User: The target is a bacterial Rrf2 family transcriptional regulator: MDVIRRNTDYAVRLMVHLAKHYGNGPASTRASATKEHVPYQLACKLMQKLNNAKLVTSCMGPKGGFVLATAPSKISLLDIVEVIQGPVNLNRCLMSEDICPQQTNCAVRGKLAILQKNINSGIAAITLDELSQKGPKNKLVRNTKRRKQ

The starting binder is a nanobody, numbered sequentially along its chain: QVQLQESGGGTVQPGGSLKLSCSAAPEIIDRIRTYGWFRQAPGQEREFVAGIRWYGGDTYYADSVKGRFTISRDNAMNAVYLQMNSVKAEDTAVYYCAARRLLVWLDEEEGADYWGQGTQVTVSS

The two are predicted to dock like this:
Amino acid sequence: MDVIRRNTDYAVRLMVHLAKHYGNGPASTRASATKEHVPYQLACKLMQKLNNAKLVTSCMGPKGGFVLATAPSKISLLDIVEVIQGPVNLNRCLMSEDICPQQTNCAVRGKLAILQKNINSGIAAITLDELSQKGPKNKLVRNTKRRKQ
Amino acid sequence: QVQLQESGGGTVQPGGSLKLSCSAAPEIIDRIRTYGWFRQAPGQEREFVAGIRWYGGDTYYADSVKGRFTISRDNAMNAVYLQMNSVKAEDTAVYYCAARRLLVWLDEEEGADYWGQGTQVTVSS
Repeated sequence: MDVIRRNTDYAVRLMVHLAKHYGNGPASTRASATKEHVPYQLACKLMQKLNNAKLVTSCMGPKGGFVLATAPSKISLLDIVEVIQGPVNLNRCLMSEDICPQQTNCAVRGKLAILQKNINSGIAAITLDELSQKGPKNKLVRNTKRRKQ
Repeated sequence: QVQLQESGGGTVQPGGSLKLSCSAAPEIIDRIRTYGWFRQAPGQEREFVAGIRWYGGDTYYADSVKGRFTISRDNAMNAVYLQMNSVKAEDTAVYYCAARRLLVWLDEEEGADYWGQGTQVTVSS
């Protein structure tokens, strides 16, 4: 099972495209989809979800399109993930209290909850401006970035 | 209708300290990703004071309060705090707790999804 689903990966690509053009006016959904190799109709749906969540803002008119709602350095990868696919959960016991019959004092649930928190914190620490950087950056770094970036 | 509740406001002397608290209604707690404090002095627009992200715990501050104010949270108590130290007359305002369903920095009013009713802080001799 992929932690990052296909539609989320497409949304991340579209958001990276907007980040690279931040400060240079809106980008059309068609141009963004073409550049990032995302099917156009899907890109429209993903941009609507991102707009409804206020991660992007629509701009009207003939030169319209979308811009990021704020600077790329302020946007977390986890925000994009949760907007498109919902919360990331390691298993169903972490989704709600009603699913696991032994929720109270369950040692398995307790350990997975700690792991889930660490995974979410790792995803949250990745910013959109980091994803937009060109060149020899390492995507997998040592533990120093877990504290702050 | 009130989804965030502030407490801890009051009168404090210049140079003194005060701690504000904010709690969220149970039905919204799991959706919050960022908390922030804003303030509004008489005749002024509401301005950002401090913010904290749920994951990672990153904090950020308006320049006017850096080094004097500290935002923190307590996951066990489901509370967010603003510790105000070395207060000045300019800190007199109604202080508002705000929350956002995104980890995007909550440093502008337009980003908030939830607001508290406000608590008065008065710095006077």

Where do they meet?

Reply: On a mostly helical patch of the target. The binder's CDR3 lies against target L55, T70, the stretch from K74 to D79, and A124. Its CDR2 reaches target L78 and N120, while R33 in CDR1 forms a salt bridge with target E82. All structures and binding outcomes here are in silico predictions from a model of the interface, not measurements.

User: The first round makes the binder replacements Y55V/L102I. In CDR2, Y55 rests on target L78 and hydrogen-bonds to target N120; in CDR3, L102 contacts target L55 and D79. What happens?

Reply: Predicted binding is sharply reduced, and no reliable pose emerges. Valine lacks tyrosine's reach and hydroxyl, while isoleucine branches closer to the backbone than leucine. Either could spoil the fit.

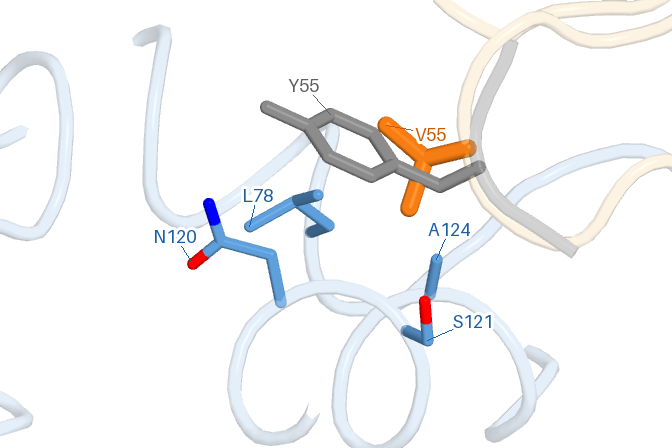
Y55V near target L78, N120 and S121, with the old side chain gray, the new one orange and target residues blue. The close-ups each come from a single predicted structure, whose polar contacts are dashed; the description keeps to bonds found in a majority of the models.

User: What about R53K/L103F? R53 in CDR2 grazes target S76 and A124. L103 in CDR3 nestles among target S76, L78, D79 and A124, with a backbone hydrogen bond to D79.

Reply: This scores far below the starting design, which remains the baseline. The model cannot place it confidently. Lysine keeps the charge, so the likelier problem is a rigid phenyl ring in leucine's snug space.

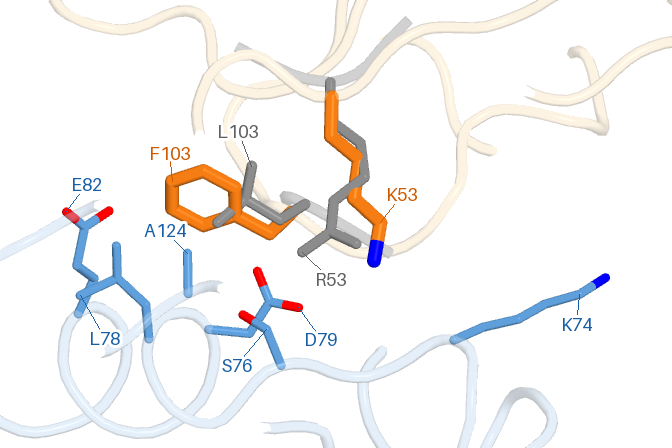
R53K/L103F with target S76, L78, D79 and A124.

User: Next is Y55W/G56L. Y55 has its contacts with target L78 and N120, and neighbouring G56 only brushes target S121.

Reply: Predicted binding is improved, making this the baseline. W55 lies against target L78, K117 and N120 and gains a backbone hydrogen bond to S121. L56 covers target A124 and A125. Both probably bury more nonpolar surface along this helix, though their contributions cannot be separated.

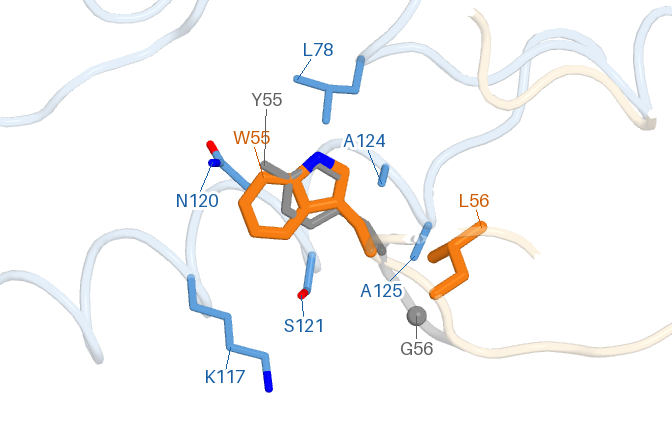
Y55W/G56L with target L78, K117, N120, S121, A124 and A125.

User: And V104I/E109P, both in CDR3? V104 leans on target T70, and E109 has no lasting contact.

Reply: The pair ranks better and is carried forward. I104 still meets target T70 and P109 makes no stable contact, so the contacts leave the gain unexplained. Isoleucine might fill the space more fully, or proline might stiffen the loop.

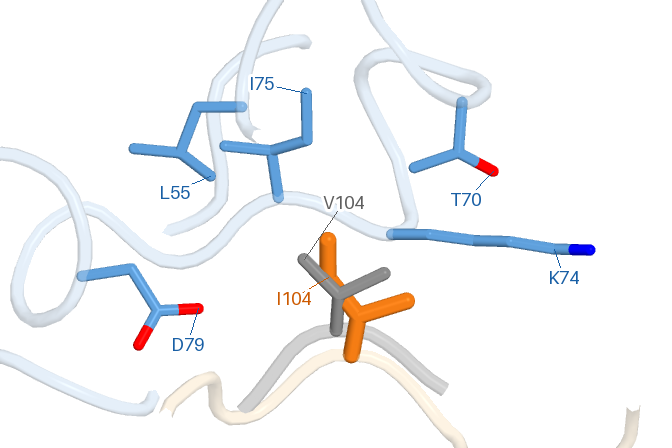
V104I with target T70 and nearby L55, K74, I75 and D79.

User: How does L56I/A112I fare? L56 covers target A124 and A125, while A112 in CDR3 has no regular partner.

Reply: It underperforms badly in silico. I56 keeps target A124 but loses A125, and I112 finds no partner. A salt bridge from binder D113 to target K54 also disappears. Leucine's shape may suit the alanine patch better, although I112 could be disturbing CDR3.

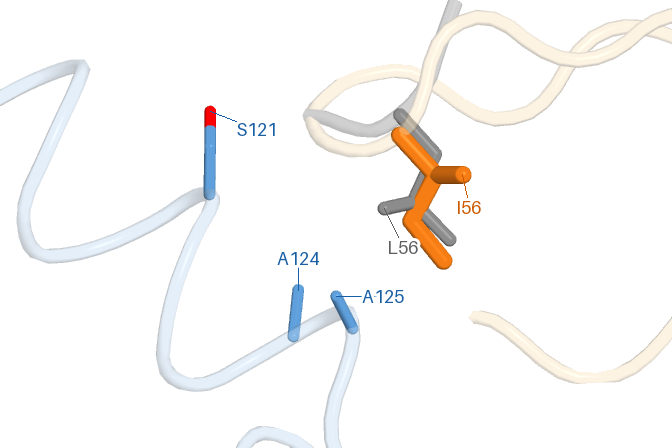
L56I with target S121, A124 and A125.

User: What if those same residues, one on the target's alanines and one without a partner, become L56H/A112E?

Reply: The predicted effect is strongly negative, with no dependable pose. Alanine side chains offer a polar histidine no hydrogen bonds, which may matter, but the added charge at binder 112 is also a candidate.

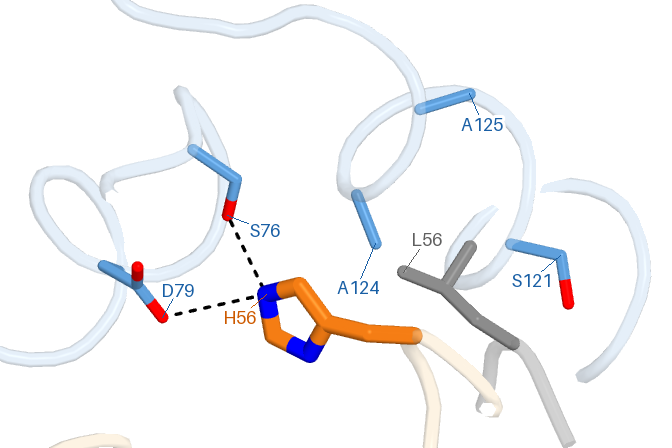
L56H with target S121, A124 and A125.

User: Now L103Y/I104N. L103 sits among target S76, L78, D79 and A124, and I104 touches target T70.

Reply: This ranks far worse, and its placement is uncertain. Tyrosine may crowd leucine's space, while asparagine puts a polar amide where a hydrocarbon was packing.

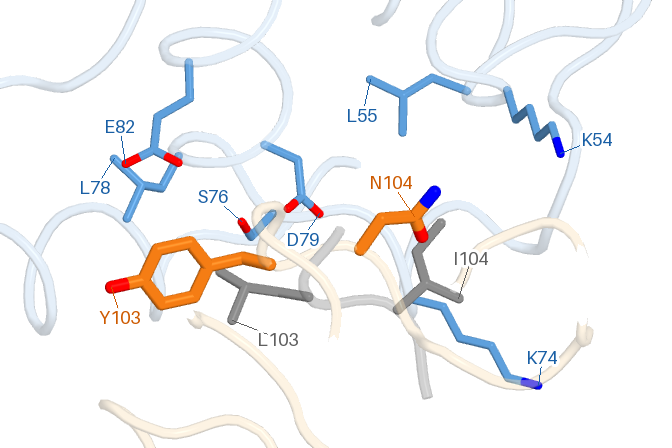
L103Y/I104N with target L55, K74, S76, L78 and D79.

User: Consider W55Y/I104Q. W55 spans target L78, K117 and N120, with its backbone bonded to S121; I104 rests on target T70.

Reply: Predicted binding falls steeply, and no convincing complex forms. Tyrosine allowed a pose in the starting design, which casts some suspicion on the polar glutamine, but losing tryptophan's broad ring may also cost packing.

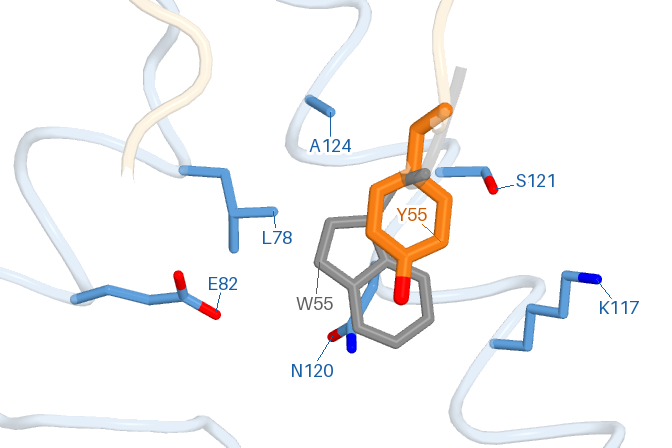
W55Y with target L78, K117, N120 and S121.

User: What does L56G/L103F do? L56 lies over target A124 and A125, and L103 beside target L78 and D79.

Reply: It scores far below the baseline, without a trustworthy pose. Glycine gives up the alanine packing, yet the starting design managed with it. All three variants so far with a ring at binder 103 fare poorly, suggesting limited room, though each carries another replacement.

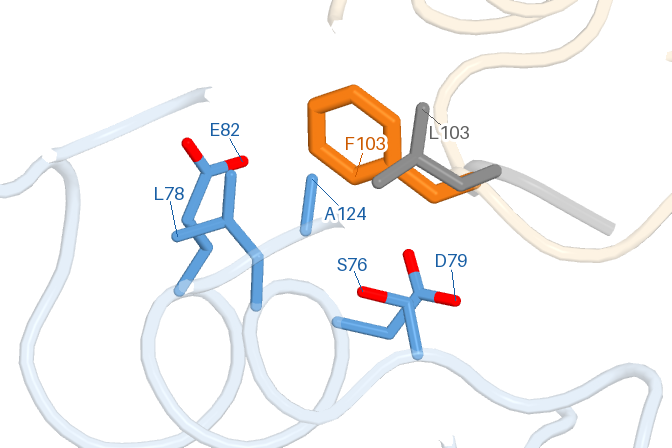
L103F with target S76, L78, D79 and A124.

User: Then W55Y/L102R? W55 contacts target L78, K117, N120 and S121, and L102 contacts target L55 and D79.

Reply: The design ranks much worse, and the model settles on no clear arrangement. Arginine could in principle pair with target D79, but its charge may sit poorly against target L55. The smaller ring at binder 55 could contribute too.

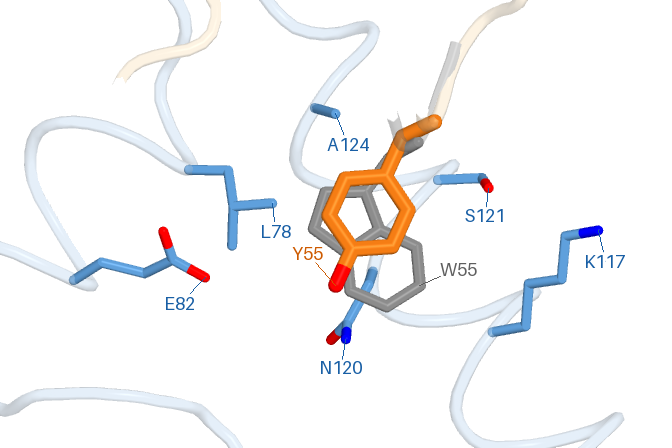
W55Y with target L78, E82, K117 and N120.

User: How about W55L/L103Q? Both original residues touch target L78, with W55 also reaching target K117 and N120, and L103 target S76, D79 and A124.

Reply: Predicted binding is greatly reduced. The binder's new L55 touches target N120 and A124 but misses K117, and Q103 retains target S76, D79 and A124. Both backbone hydrogen bonds survive, but neither residue packs against target L78, and the bridge from binder D113 to target K54 goes. Uncovering L78 is a plausible cause, suggesting that hydrogen bonds alone are insufficient.

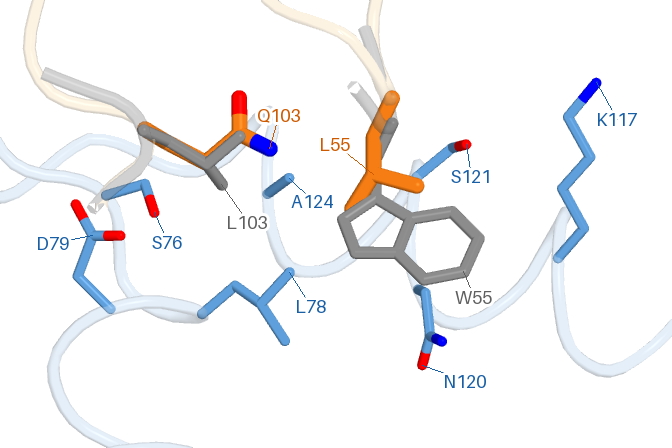
W55L/L103Q with target L78, D79, K117, N120 and A124.

User: Next comes W105E/D113L in CDR3. W105 has no persistent contact in this baseline, and D113 forms the salt bridge with target K54.

Reply: It outperforms the baseline in silico and replaces it. Neither new residue holds a steady contact, so the reason is unclear; removing an exposed tryptophan or altering the loop's shape might help. The bridge to target K54 appears dispensable, making it a weaker explanation for the earlier drops.

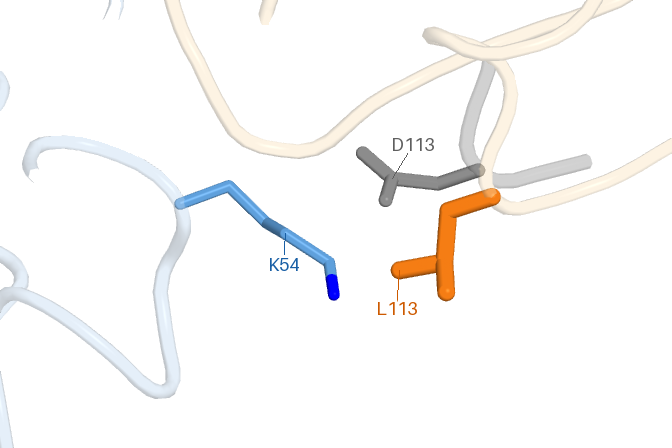
D113L with target K54.

User: And I29V/G111D, in CDR1 and CDR3? Neither original residue consistently touches the target.

Reply: Predicted binding is essentially unchanged, and the baseline stays. The new residues make no lasting contacts either, which probably explains the tolerance.

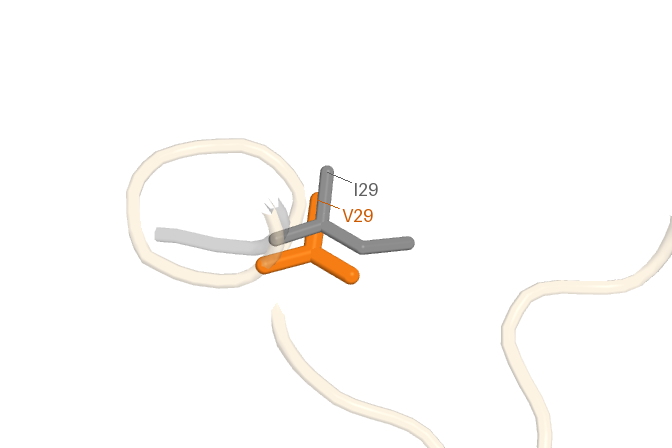
I29V, with no target residue close enough to draw.

User: What about R53K/D107L? Neither R53 nor CDR3's D107 has a stable partner in the current baseline.

Reply: It ranks about level and is not kept. Both positions remain without partners. Elsewhere, binder W55 gains target A124 but loses its hydrogen bond to S121, binder L56 gains target S121, and binder E105 bridges to target K74. Tolerance of lysine here points further toward L103F as the problem in the second round.

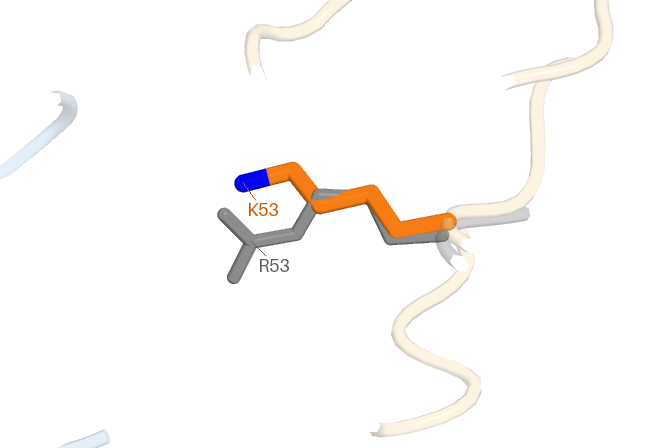
R53K, with no target residue within drawing range.

User: Take D107L/E108R, which replaces neighbouring CDR3 acids that have no steady hold on the target.

Reply: The predicted effect is heavily negative, and no credible pose remains. Lost contacts cannot explain it. Since D107L was just tolerated, E108R or the combination may be responsible, perhaps through a large shift toward positive charge near a site containing several lysines.

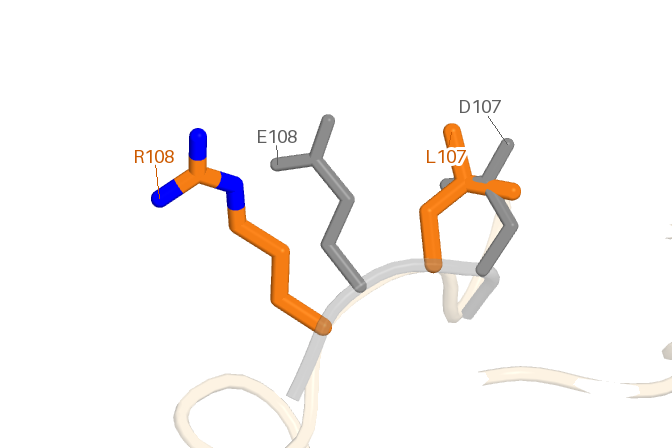
D107L/E108R, with no target residue near enough to show.

User: How does R53K/E108R compare? Again, neither original residue keeps a target contact.

Reply: It scores about the same, so the baseline stands. The new residues stay unpartnered. Binder W55 again gains target A124 and loses the S121 hydrogen bond, while binder L56 picks up target S121. E108R is tolerated here, suggesting that the previous drop comes from replacing both acids together.

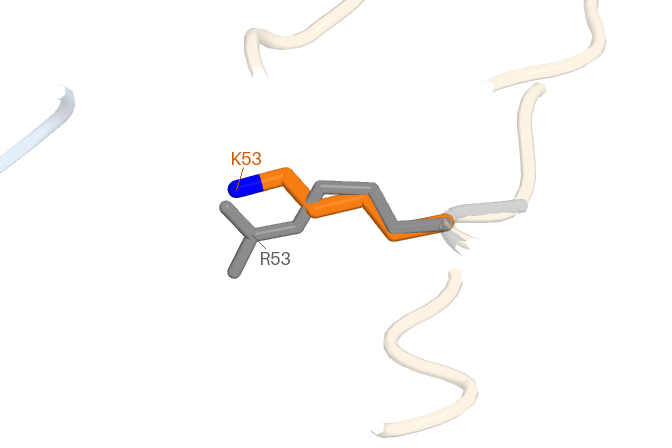
R53K, with no target residue close enough to appear.

User: And I29V/E108R, also at two positions without regular contacts?

Reply: The predicted effect is neutral, and neither replacement is adopted. Neither gains a contact. With binder D107 present, arginine at 108 again seems acceptable.

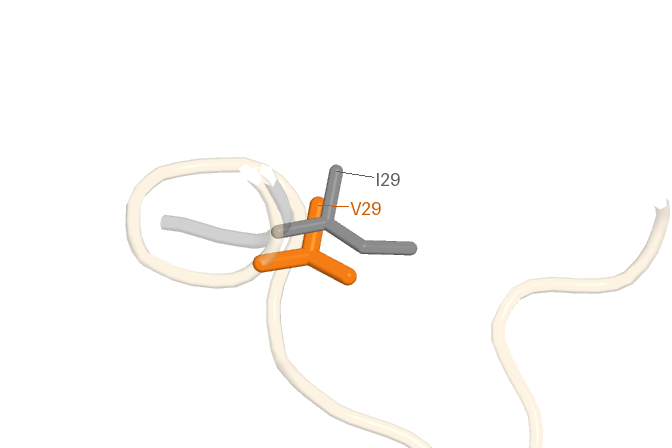
I29V, with no target residue in drawing range.

User: What happens with D30W/L56W? D30 in CDR1 has no consistent partner, and L56 covers target A124 and A125.

Reply: Predicted binding drops far below the baseline, with no well-defined pose. Tryptophan may be too bulky for the alanine patch, though the change in CDR1 could also be disruptive.

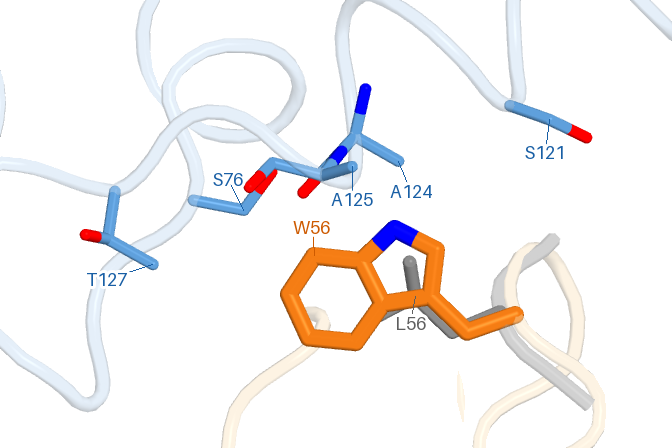
L56W laid onto the baseline's pose, with target S121, A124 and A125.

User: Which design comes out best overall?

Reply: The one carrying Y55W/G56L/V104I/W105E/E109P/D113L, which has a confidently modelled interface and ranks far above the start in predicted binding.

Its sequence is: QVQLQESGGGTVQPGGSLKLSCSAAPEIIDRIRTYGWFRQAPGQEREFVAGIRWWLGDTYYADSVKGRFTISRDNAMNAVYLQMNSVKAEDTAVYYCAARRLLIELDEPEGALYWGQGTQVTVSS

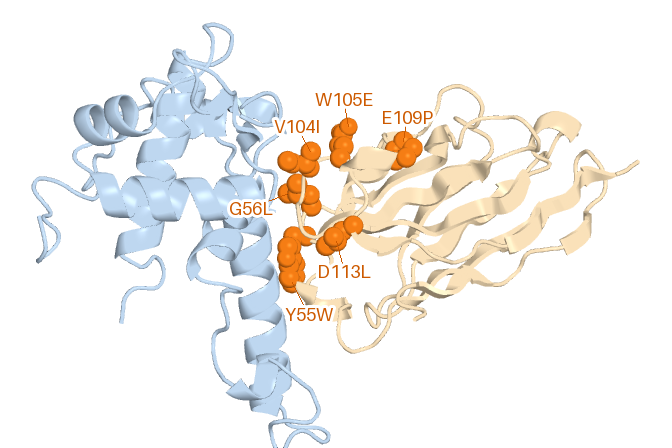
The whole final complex, with the target pale blue, the binder pale orange and side chains that differ from the start as orange spheres.

User: So what does this target want from a binder?

Reply: The predictions favor close nonpolar packing around target L78 and the helix running from K117 to A125. In CDR2, that means a broad tryptophan at binder 55 and leucine at 56 over the target's alanines. In CDR3, they favor leucine at 102 against target L55 and D79, leucine at 103 against target L78, and isoleucine at 104 on target T70. Polar anchors accompany this packing: binder R33 pairs with target E82, and the backbones of binder 55 and 103 hydrogen-bond to target S121 and D79.

They disfavor smaller side chains at binder 55, departures from leucine at 56 or 102, rings at 103, and polar residues at 103 or 104. Because replacements come in pairs, these individual preferences remain inferences. Peripheral positions are more forgiving and the bridge to target K54 seems optional, but the predictions argue against replacing both binder acids at 107 and 108 with leucine and arginine.